The target was a DinB superfamily protein from Marinococcus.

Target sequence: MEYIENIRIQLLEEIEPVPEADWNIKTDATDWSVAQVVEHLRLFEAFVGRSMKSALETEPTTRAEEKPIQMMKYRRRPAEAPQELQPEDMEFGKQSLLEELKETRDYIRHLEEKHTSEELAARSISHPNFGPMPLHQWLEMIGLHEERHIAQIQDIKAKL

Starting binder: HNLSPEELLIKIIVDFYMRKFKILQRKIESLRENSPPGNEEAEAMIEAIEEEQKEIVDILENYPEFFF

Modelled complex:
């Protein structure tokens, strides 16, 4: 949790100063606005929370091997988000989106506080390329994913 | 389900590099655990290992079947 909380602090430092007038601006017709990047982050965190809840409601399984998720730091090839994680092509209110993002994080904290490290390691969610990943790595993945999109937000802000 | 010989070779190559990356990550973690913050020798070793990890990802991105 310490890692993903530190990344969230960095995210908030990047997005809280963005004026309301700039929040939904698309700098290129094919690019996401800052709002859409934040909505994508919310959708991913909500997906992880729902998937972890479902996995924790099952009996423990053989512990999945830890996967090299840190590879995400070095990925250069753009990845298209799955359709269910793509933000709608619409405007998002800044204050309401920040409140919703806090709610998805509160749910992640709730799951981590309610369960032991052993419980999280004994369940997995399958990743398309890494295969079965233990739940504690999905928590770390939230931070790695956010870190990539902080860079994207910085690029958008530079074009505003 | 049935991989061609070429697909099977790609899977072996990808699995090899994924394991190598994981071993390198464990070395980084050990160096961080066993070194005080700001130790220049440990940080230089970590940077060299991270460069090797970056090269592994560059190699794997040549295989469109592997997408993370």
């Amino acid at each position: 949790m310490e890692y993903i909380e530190n990344i969230r602090i960095q995210l908030l430092e990047e997005i809280e100063p963005v004026p309301e007038a700039d929040w939904n601006i698309k700098t290129d017709a094919t690019d996401w606005s800052v709002a859409q990047v934040v909505e994508h982050l919310r959708l991913f965190e909500a997906f992880v929370g729902r998937s972890m809840k479902s996995a924790l409601e099952t009996e423990p399984t053989t512990r999945a091997e830890e996967k090299p998720i840190q590879m995400m730091k070095y990925r250069r090839r753009p990845a298209e988000a799955p359709q269910e994680l793509q933000p709608e092509d619409m405007e998002f209110g800044k204050q309401s989106l920040l409140e919703e993002l806090k709610e998805t994080r509160d749910y992640i904290r709730h799951l981590e506080e309610k369960h032991t490290s052993e419980e999280l390691a004994a369940r997995s969610i399958s990743h398309p390329n890494f295969g079965p990943m233990p739940l504690h790595q999905w928590l770390e993945m939230i931070g790695l994913h956010e870190e990539r999109h902080i860079a994207q937000i910085q690029d958008i802000k530079a074009k505003l | 389900h049935n991989l061609s010989p070429e697909e099977l070779l790609i899977k072996i190559i990808v699995d090899f590099y994924m394991r190598k990356f994981k071993i390198l990550q464990r070395k980084i973690e050990s160096l961080r655990e066993n070194s005080p913050p700001g130790n220049e020798e440990a940080e230089a070793m970590i940077e060299a290992i991270e460069e090797e990890q970056k090269e592994i990802v560059d190699i794997l991105e040549n295989y469109p079947e592997f997408f993370f």

Every structure and binding outcome described here was computed rather than measured.

The first trial put phenylalanine in place of the binder's Met18 and glutamate in place of Lys54. Met18, in the first helix, lay against target Pro68, Met71 and Phe130, and Lys54, in the second, against target Tyr74. Compared with the starting binder, the variant showed essentially no change in predicted affinity. Phe18 kept methionine's partners and Glu54 added a salt bridge to target Arg76, but binder Glu61 stopped packing there, perhaps offsetting the gain. Neither substitution was kept.

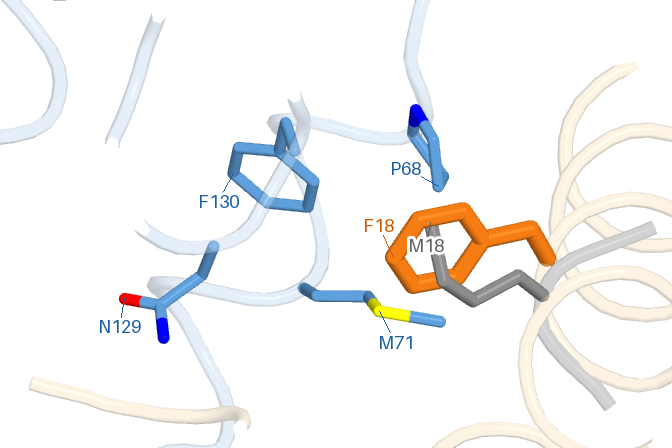
Phenylalanine in place of Met18 beside target Pro68, Met71 and Phe130, with the old side chain gray, the new orange and the target blue. Throughout, dashed lines are the polar contacts of just the one model drawn; the description keeps to bonds found in a majority of the models.

The next trial put tryptophan in place of Lys54, methionine in place of Leu60 and glutamine in place of Glu61. These second-helix residues had touched target Tyr74, Met71 and the Arg76–Arg77 pair, respectively. For this combination, predicted binding was lower. The binder could not be placed reliably; losing a negative charge beside the arginines may have contributed.

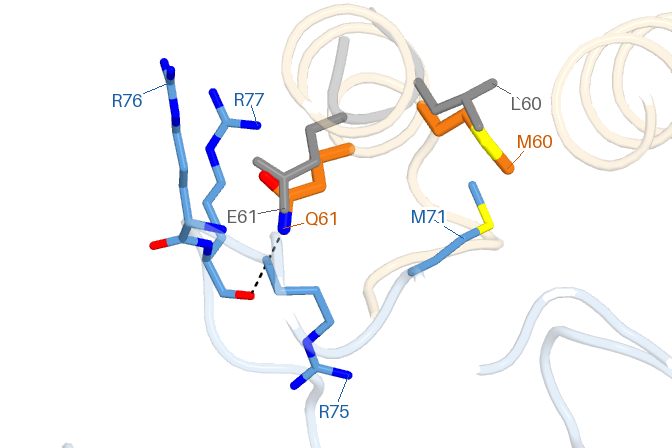
Glutamine in place of Glu61 and methionine in place of Leu60, near target Met71, Arg76 and Arg77.

Leucine was then tried alone in place of Lys54, the neighbor of target Tyr74. The substitution pushed predicted binding downward. No dependable pose emerged, so a preference for polar residues here was only an inference.

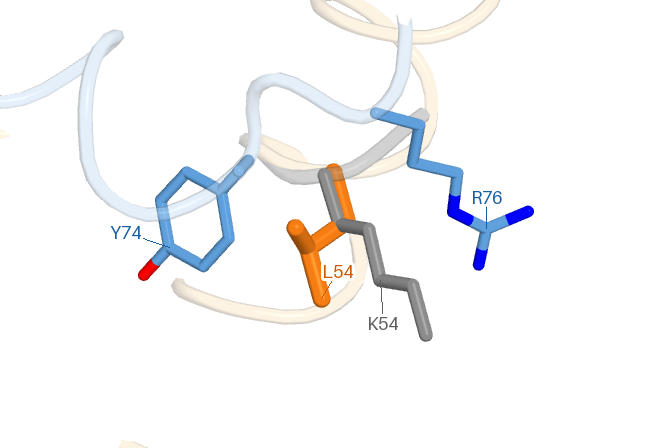
Leucine in place of Lys54, overlaid on the earlier pose beside target Tyr74 and Arg76.

Leucine in place of Phe21 altered a first-helix residue nestled among target Pro68, Gln70, Met71 and Tyr74. The variant was predicted to be a compromised binder. Its position was uncertain, but leucine probably could not cover the surface that the aromatic ring had.

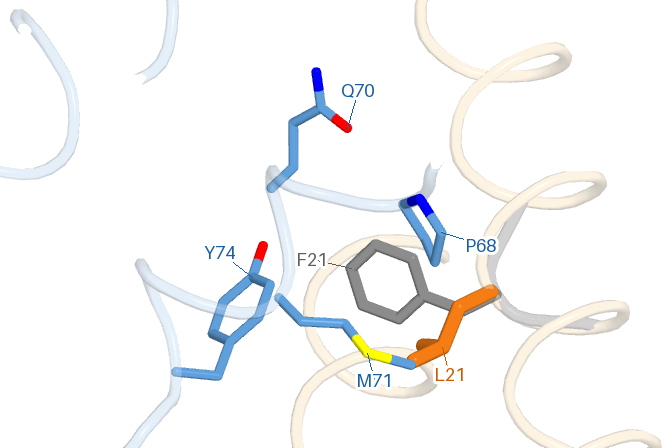
Leucine in place of Phe21, overlaid on the earlier pose beside target Pro68, Gln70, Met71 and Tyr74.

Glutamine came next in place of Lys22, which formed a salt bridge with target Glu65 and a hydrogen bond to the backbone of target Glu66. Against the running best, still the starting binder, predicted affinity was about the same. Gln22 kept the hydrogen bond and leaned on target Pro68, suggesting that the salt bridge was dispensable.

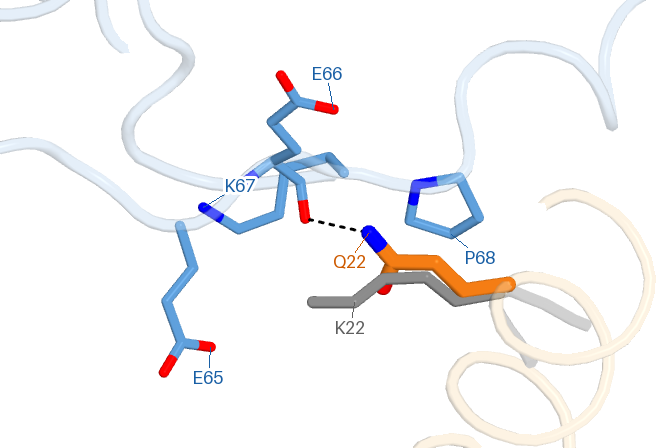
Glutamine in place of Lys22, near target Glu65, Glu66 and Pro68.

In the binder's terminal loop, lysine was tried in place of Phe67, whose backbone hydrogen-bonded to target Asn129. For this substitution, modelled binding held steady, and phenylalanine stayed. The bond survived, as was reasonable for a contact requiring no particular side chain.

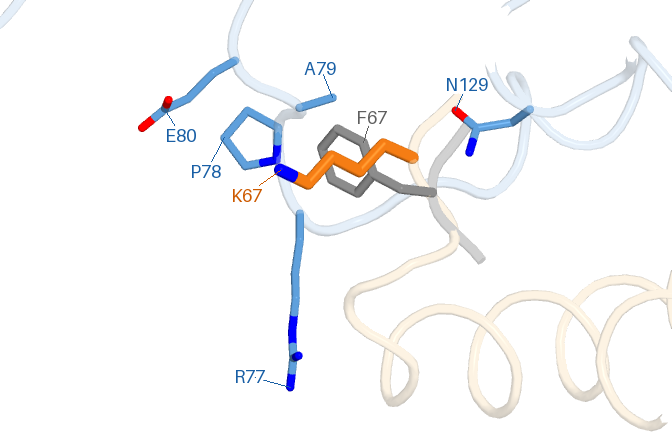
Lysine in place of Phe67, near target Arg77, Ala79 and Asn129.

Another trial paired leucine in place of Lys22, the partner of target Glu65 and Glu66, with glutamine in place of Lys54, beside target Tyr74. Together they pushed predicted binding upward, giving a new running best. Leu22 traded polar contacts for nonpolar packing on target Pro68, while Gln54 hydrogen-bonded to the backbone of target Tyr74 and rested against that residue and Arg76. Either substitution might have supplied the gain.

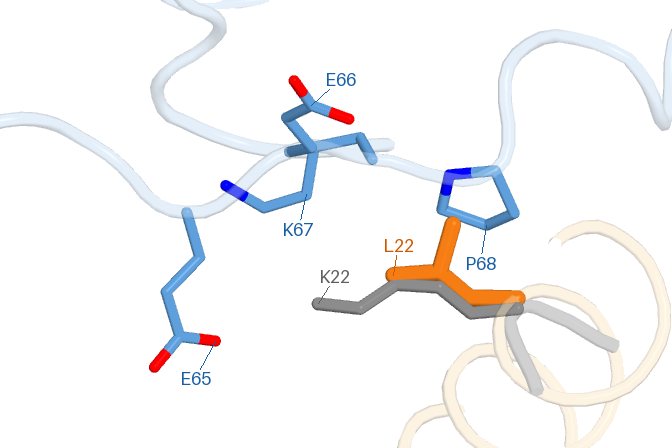
Leucine in place of Lys22, near target Glu65, Glu66 and Pro68.

Phenylalanine in place of Val57 enlarged a second-helix residue seated against target Met71 and Tyr74. The variant behaved in the predictions as a weaker binder. The ring met target Tyr74 and Arg75 but left Met71, and binder Gln54 lost its hydrogen bond, suggesting that the bulk disturbed a close fit.

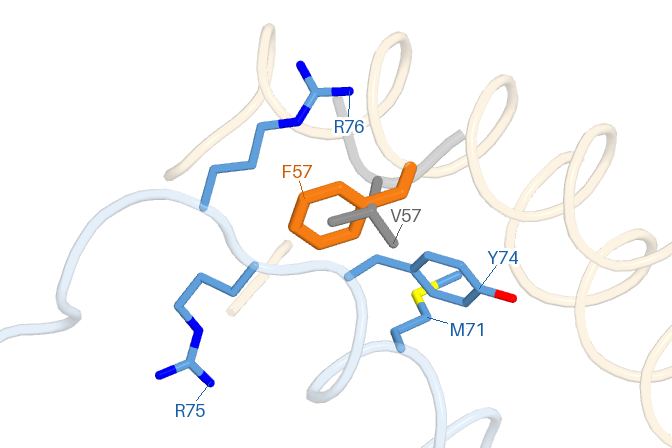
Phenylalanine in place of Val57, near target Met71, Tyr74 and Arg75.

Lysine in place of Phe67, still bonded through its backbone to target Asn129, was then tried in the new background. In comparison to the running best, this binder showed a gain in predicted affinity, and Lys67 was retained. Its own contact was unchanged, but binder Phe68 gained a backbone hydrogen bond with target Ala79. Given the earlier neutral result, the benefit was probably indirect and dependent on context.

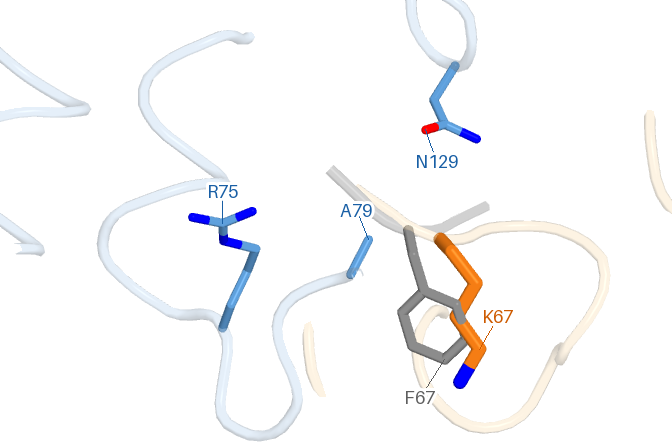
Lysine in place of Phe67, near target Arg75, Ala79 and Asn129.

Lysine was next restored in place of Gln54, which touched target Tyr74 and Arg76 and bonded to the tyrosine's backbone. For this reversal, computed binding was lower. Lysine kept only the packing on Tyr74, and binder Asp58 and Glu61 lost packing on target Arg76 and Arg77. A neutral amide apparently suited this positively charged stretch better.

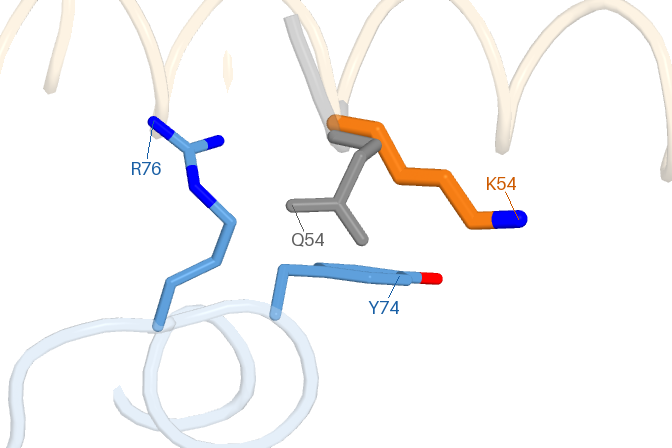
Lysine in place of Gln54, near target Tyr74 and Arg76.

Lysine in place of Gln54 was also combined with leucine in place of Phe66, a loop residue lying on target Met71 and Asn129. The pair pushed predicted binding sharply downward. Lys54 again lacked the hydrogen bond, and Leu66 found no lasting partner. Since the drop exceeded that for lysine alone, removing the ring probably added to the cost.

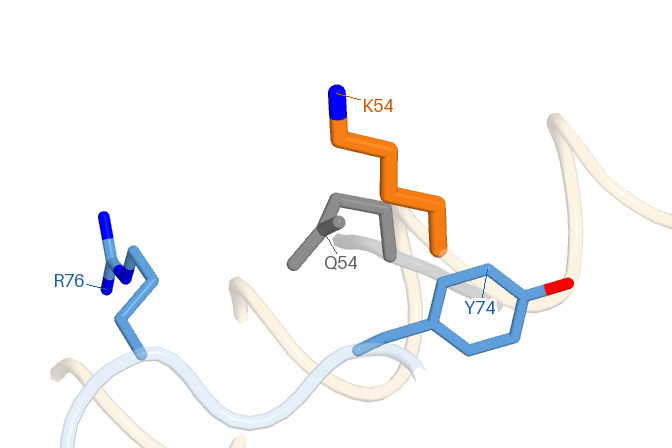
Lysine in place of Gln54 in the paired variant, near target Tyr74 and Arg76.

Methionine in place of Leu22, which rested on target Pro68, came with aspartate in place of Glu50, a second-helix residue that only grazed target Tyr74. The variant was modelled as a poorer binder. Yet Met22 spread across target Glu66, Lys67 and Pro68, and Asp50 hydrogen-bonded to Tyr74. These local contacts did not explain the decline, although binder Phe68 lost its bond to target Ala79.

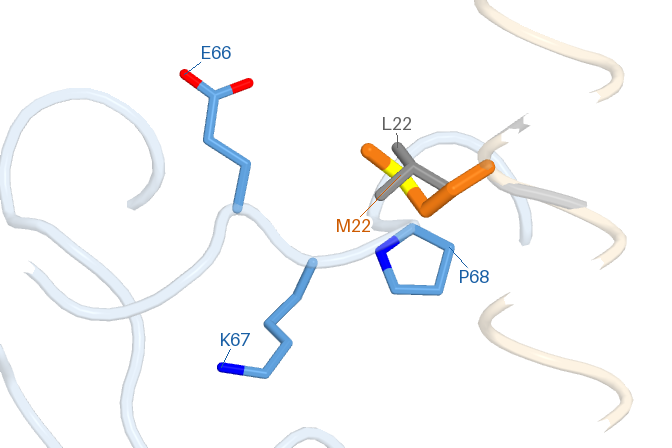
Methionine in place of Leu22, near target Glu66, Lys67 and Pro68.

The following trial put valine in place of Leu60, isoleucine in place of Pro64 and leucine in place of Phe66. Leu60 had brushed target Met71, Pro64 in the loop had no stable contact, and Phe66 lay on target Met71 and Asn129. Relative to the running best, the binder showed a large gain in predicted affinity, and all three substitutions were carried forward. Val60 settled on target Met71, Ile64 on Asn129, and Leu66 on Met72, Arg75 and Asn129, its backbone also bonding to Arg75. Meanwhile, binder Phe68 left target Met71 and Met72. Removing proline's constraint may have let the loop rearrange and made leucine useful at position 66, but no substitution could be credited alone.

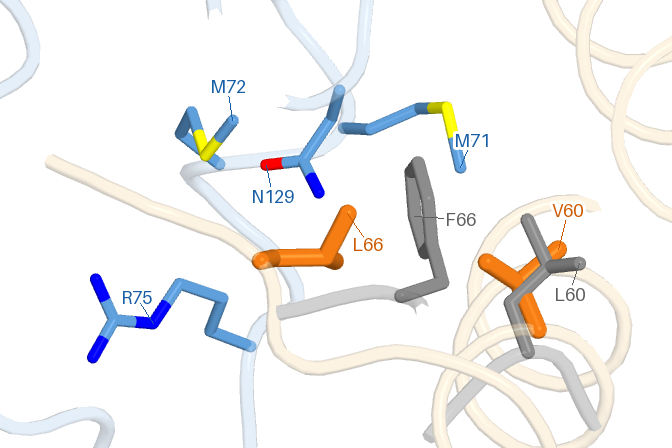
Leucine in place of Phe66 and valine in place of Leu60, with the old binder overlaid on the new pose, near target Met71, Met72, Arg75 and Asn129.

Valine in place of Leu66 then shortened the side chain touching target Met72, Arg75 and Asn129. For this substitution, predicted binding was much lower. Val66 retained only packing on Arg75, while binder Phe68 left target Phe44 and returned to Met71 and Met72. Leucine's reach seemed necessary to hold the loop's new arrangement.

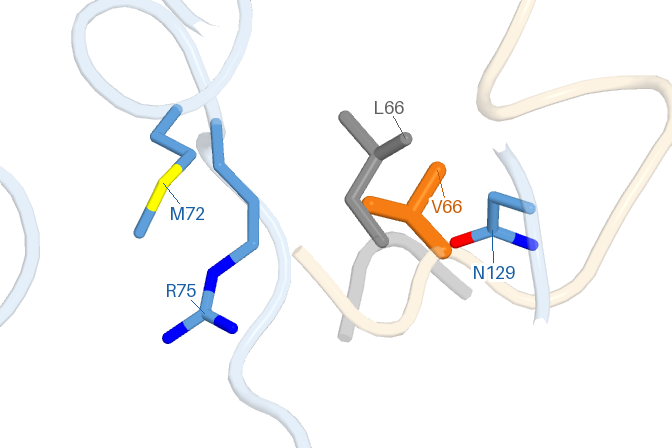
Valine in place of Leu66, near target Met72, Arg75 and Asn129.

A further trial put lysine in place of Phe21, glutamine in place of Asp58 and leucine in place of Phe68. Phe21 covered the patch around target Met71, Asp58 formed a salt bridge with target Arg76, and Phe68 now sat among target Phe44, Pro82, Leu85, His127, Pro128 and Trp138. The combination drove predicted binding far downward. No trustworthy pose remained, plausibly because aromatic packing and a charge pair were removed together.

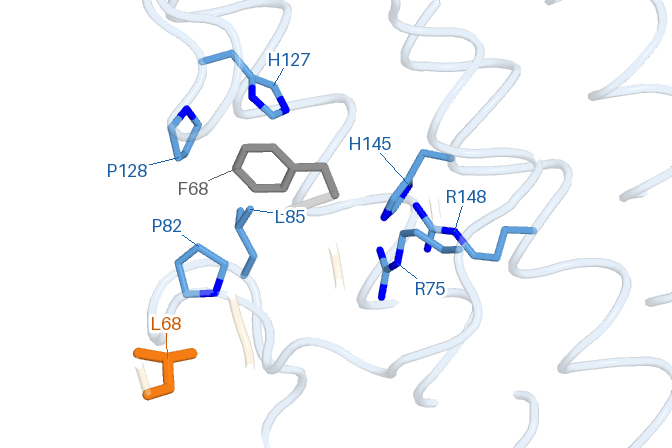
Leucine in place of Phe68, overlaid on the earlier pose near target Pro82, Leu85, His127 and Pro128.

Tyrosine was tried in place of Val57, still against target Met71 and Tyr74. The variant behaved computationally as a severely compromised binder. Tyr57 kept those partners and added target Arg75, but binder Gln54 lost its hydrogen bond and Asp58 its salt bridge. As with phenylalanine, a large ring appeared to displace neighboring contacts.

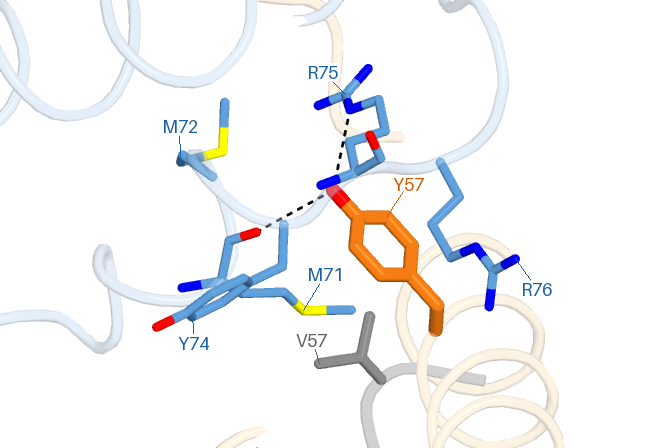
Tyrosine in place of Val57, near target Met71, Tyr74, Arg75 and Arg76.

Lysine in place of Arg19 changed a first-helix residue with no persistent target contact. Compared with the running best, predicted affinity was essentially unchanged, and arginine stayed. Lysine likewise found no partner, which probably explained the indifference.

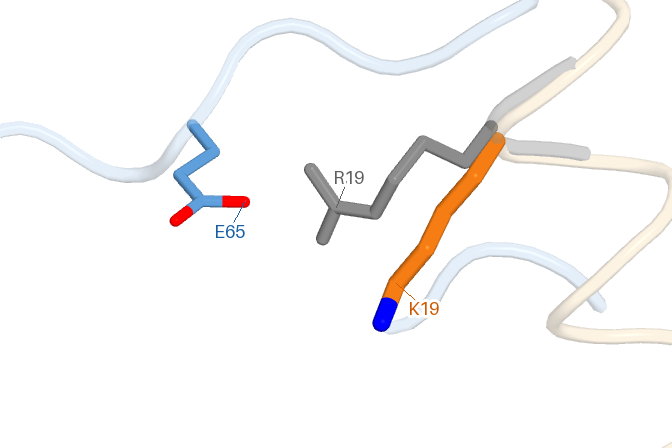
Lysine in place of Arg19, shown with target Glu65.

Leucine in place of Glu50, at the edge of target Tyr74, was combined with aspartate in place of Val57, against target Met71 and Tyr74. The pair pushed predicted binding steeply downward. The complex could not be modelled with confidence. Burying a charge at position 57 was a likely cause, although its effect was not isolated.

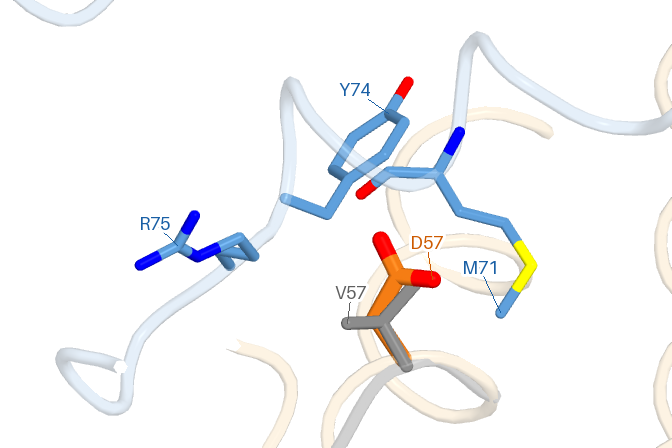
Aspartate in place of Val57, overlaid on the earlier pose near target Met71, Tyr74 and Arg75.

The best design overall carried Leu22, Gln54, Val60, Ile64, Leu66 and Lys67. It had a confidently modelled interface and was predicted to bind far better than the starting binder.

Final sequence: HNLSPEELLIKIIVDFYMRKFLILQRKIESLRENSPPGNEEAEAMIEAIEEEQQEIVDIVENYIELKF

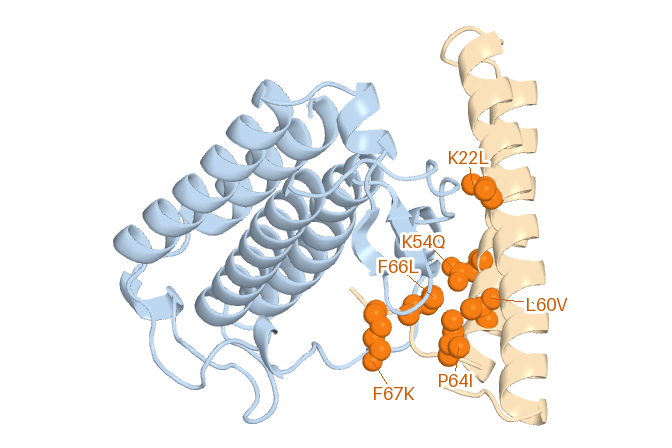
The final complex, with the target pale blue, the binder pale orange and the side chains differing from the start as orange spheres.

The predictions favored a binder that covered target Pro68, Met71 and Tyr74 with nonpolar side chains: Met18, an aromatic Phe21, Leu22 and compact valines at 57 and 60. Along target Tyr74 to Arg77, they favored polar partners, with Gln54 bonding to the target backbone and the acidic Asp58 and Glu61 meeting the arginines. In the binder's loop, the preferred arrangement had Ile64 against target Asn129, Leu66 reaching target Met72, Lys67 bonding through its backbone, and Phe68 among target Phe44, Leu85 and Trp138.

The predictions disfavored rings, and probably charge, at binder position 57, lysine or leucine at 54, loss of the ring at 21, and shortening Leu66 to valine. Extra contacts at one position brought no predicted benefit when neighboring hydrogen bonds were lost, and the value of a loop substitution depended on the rest of the binder.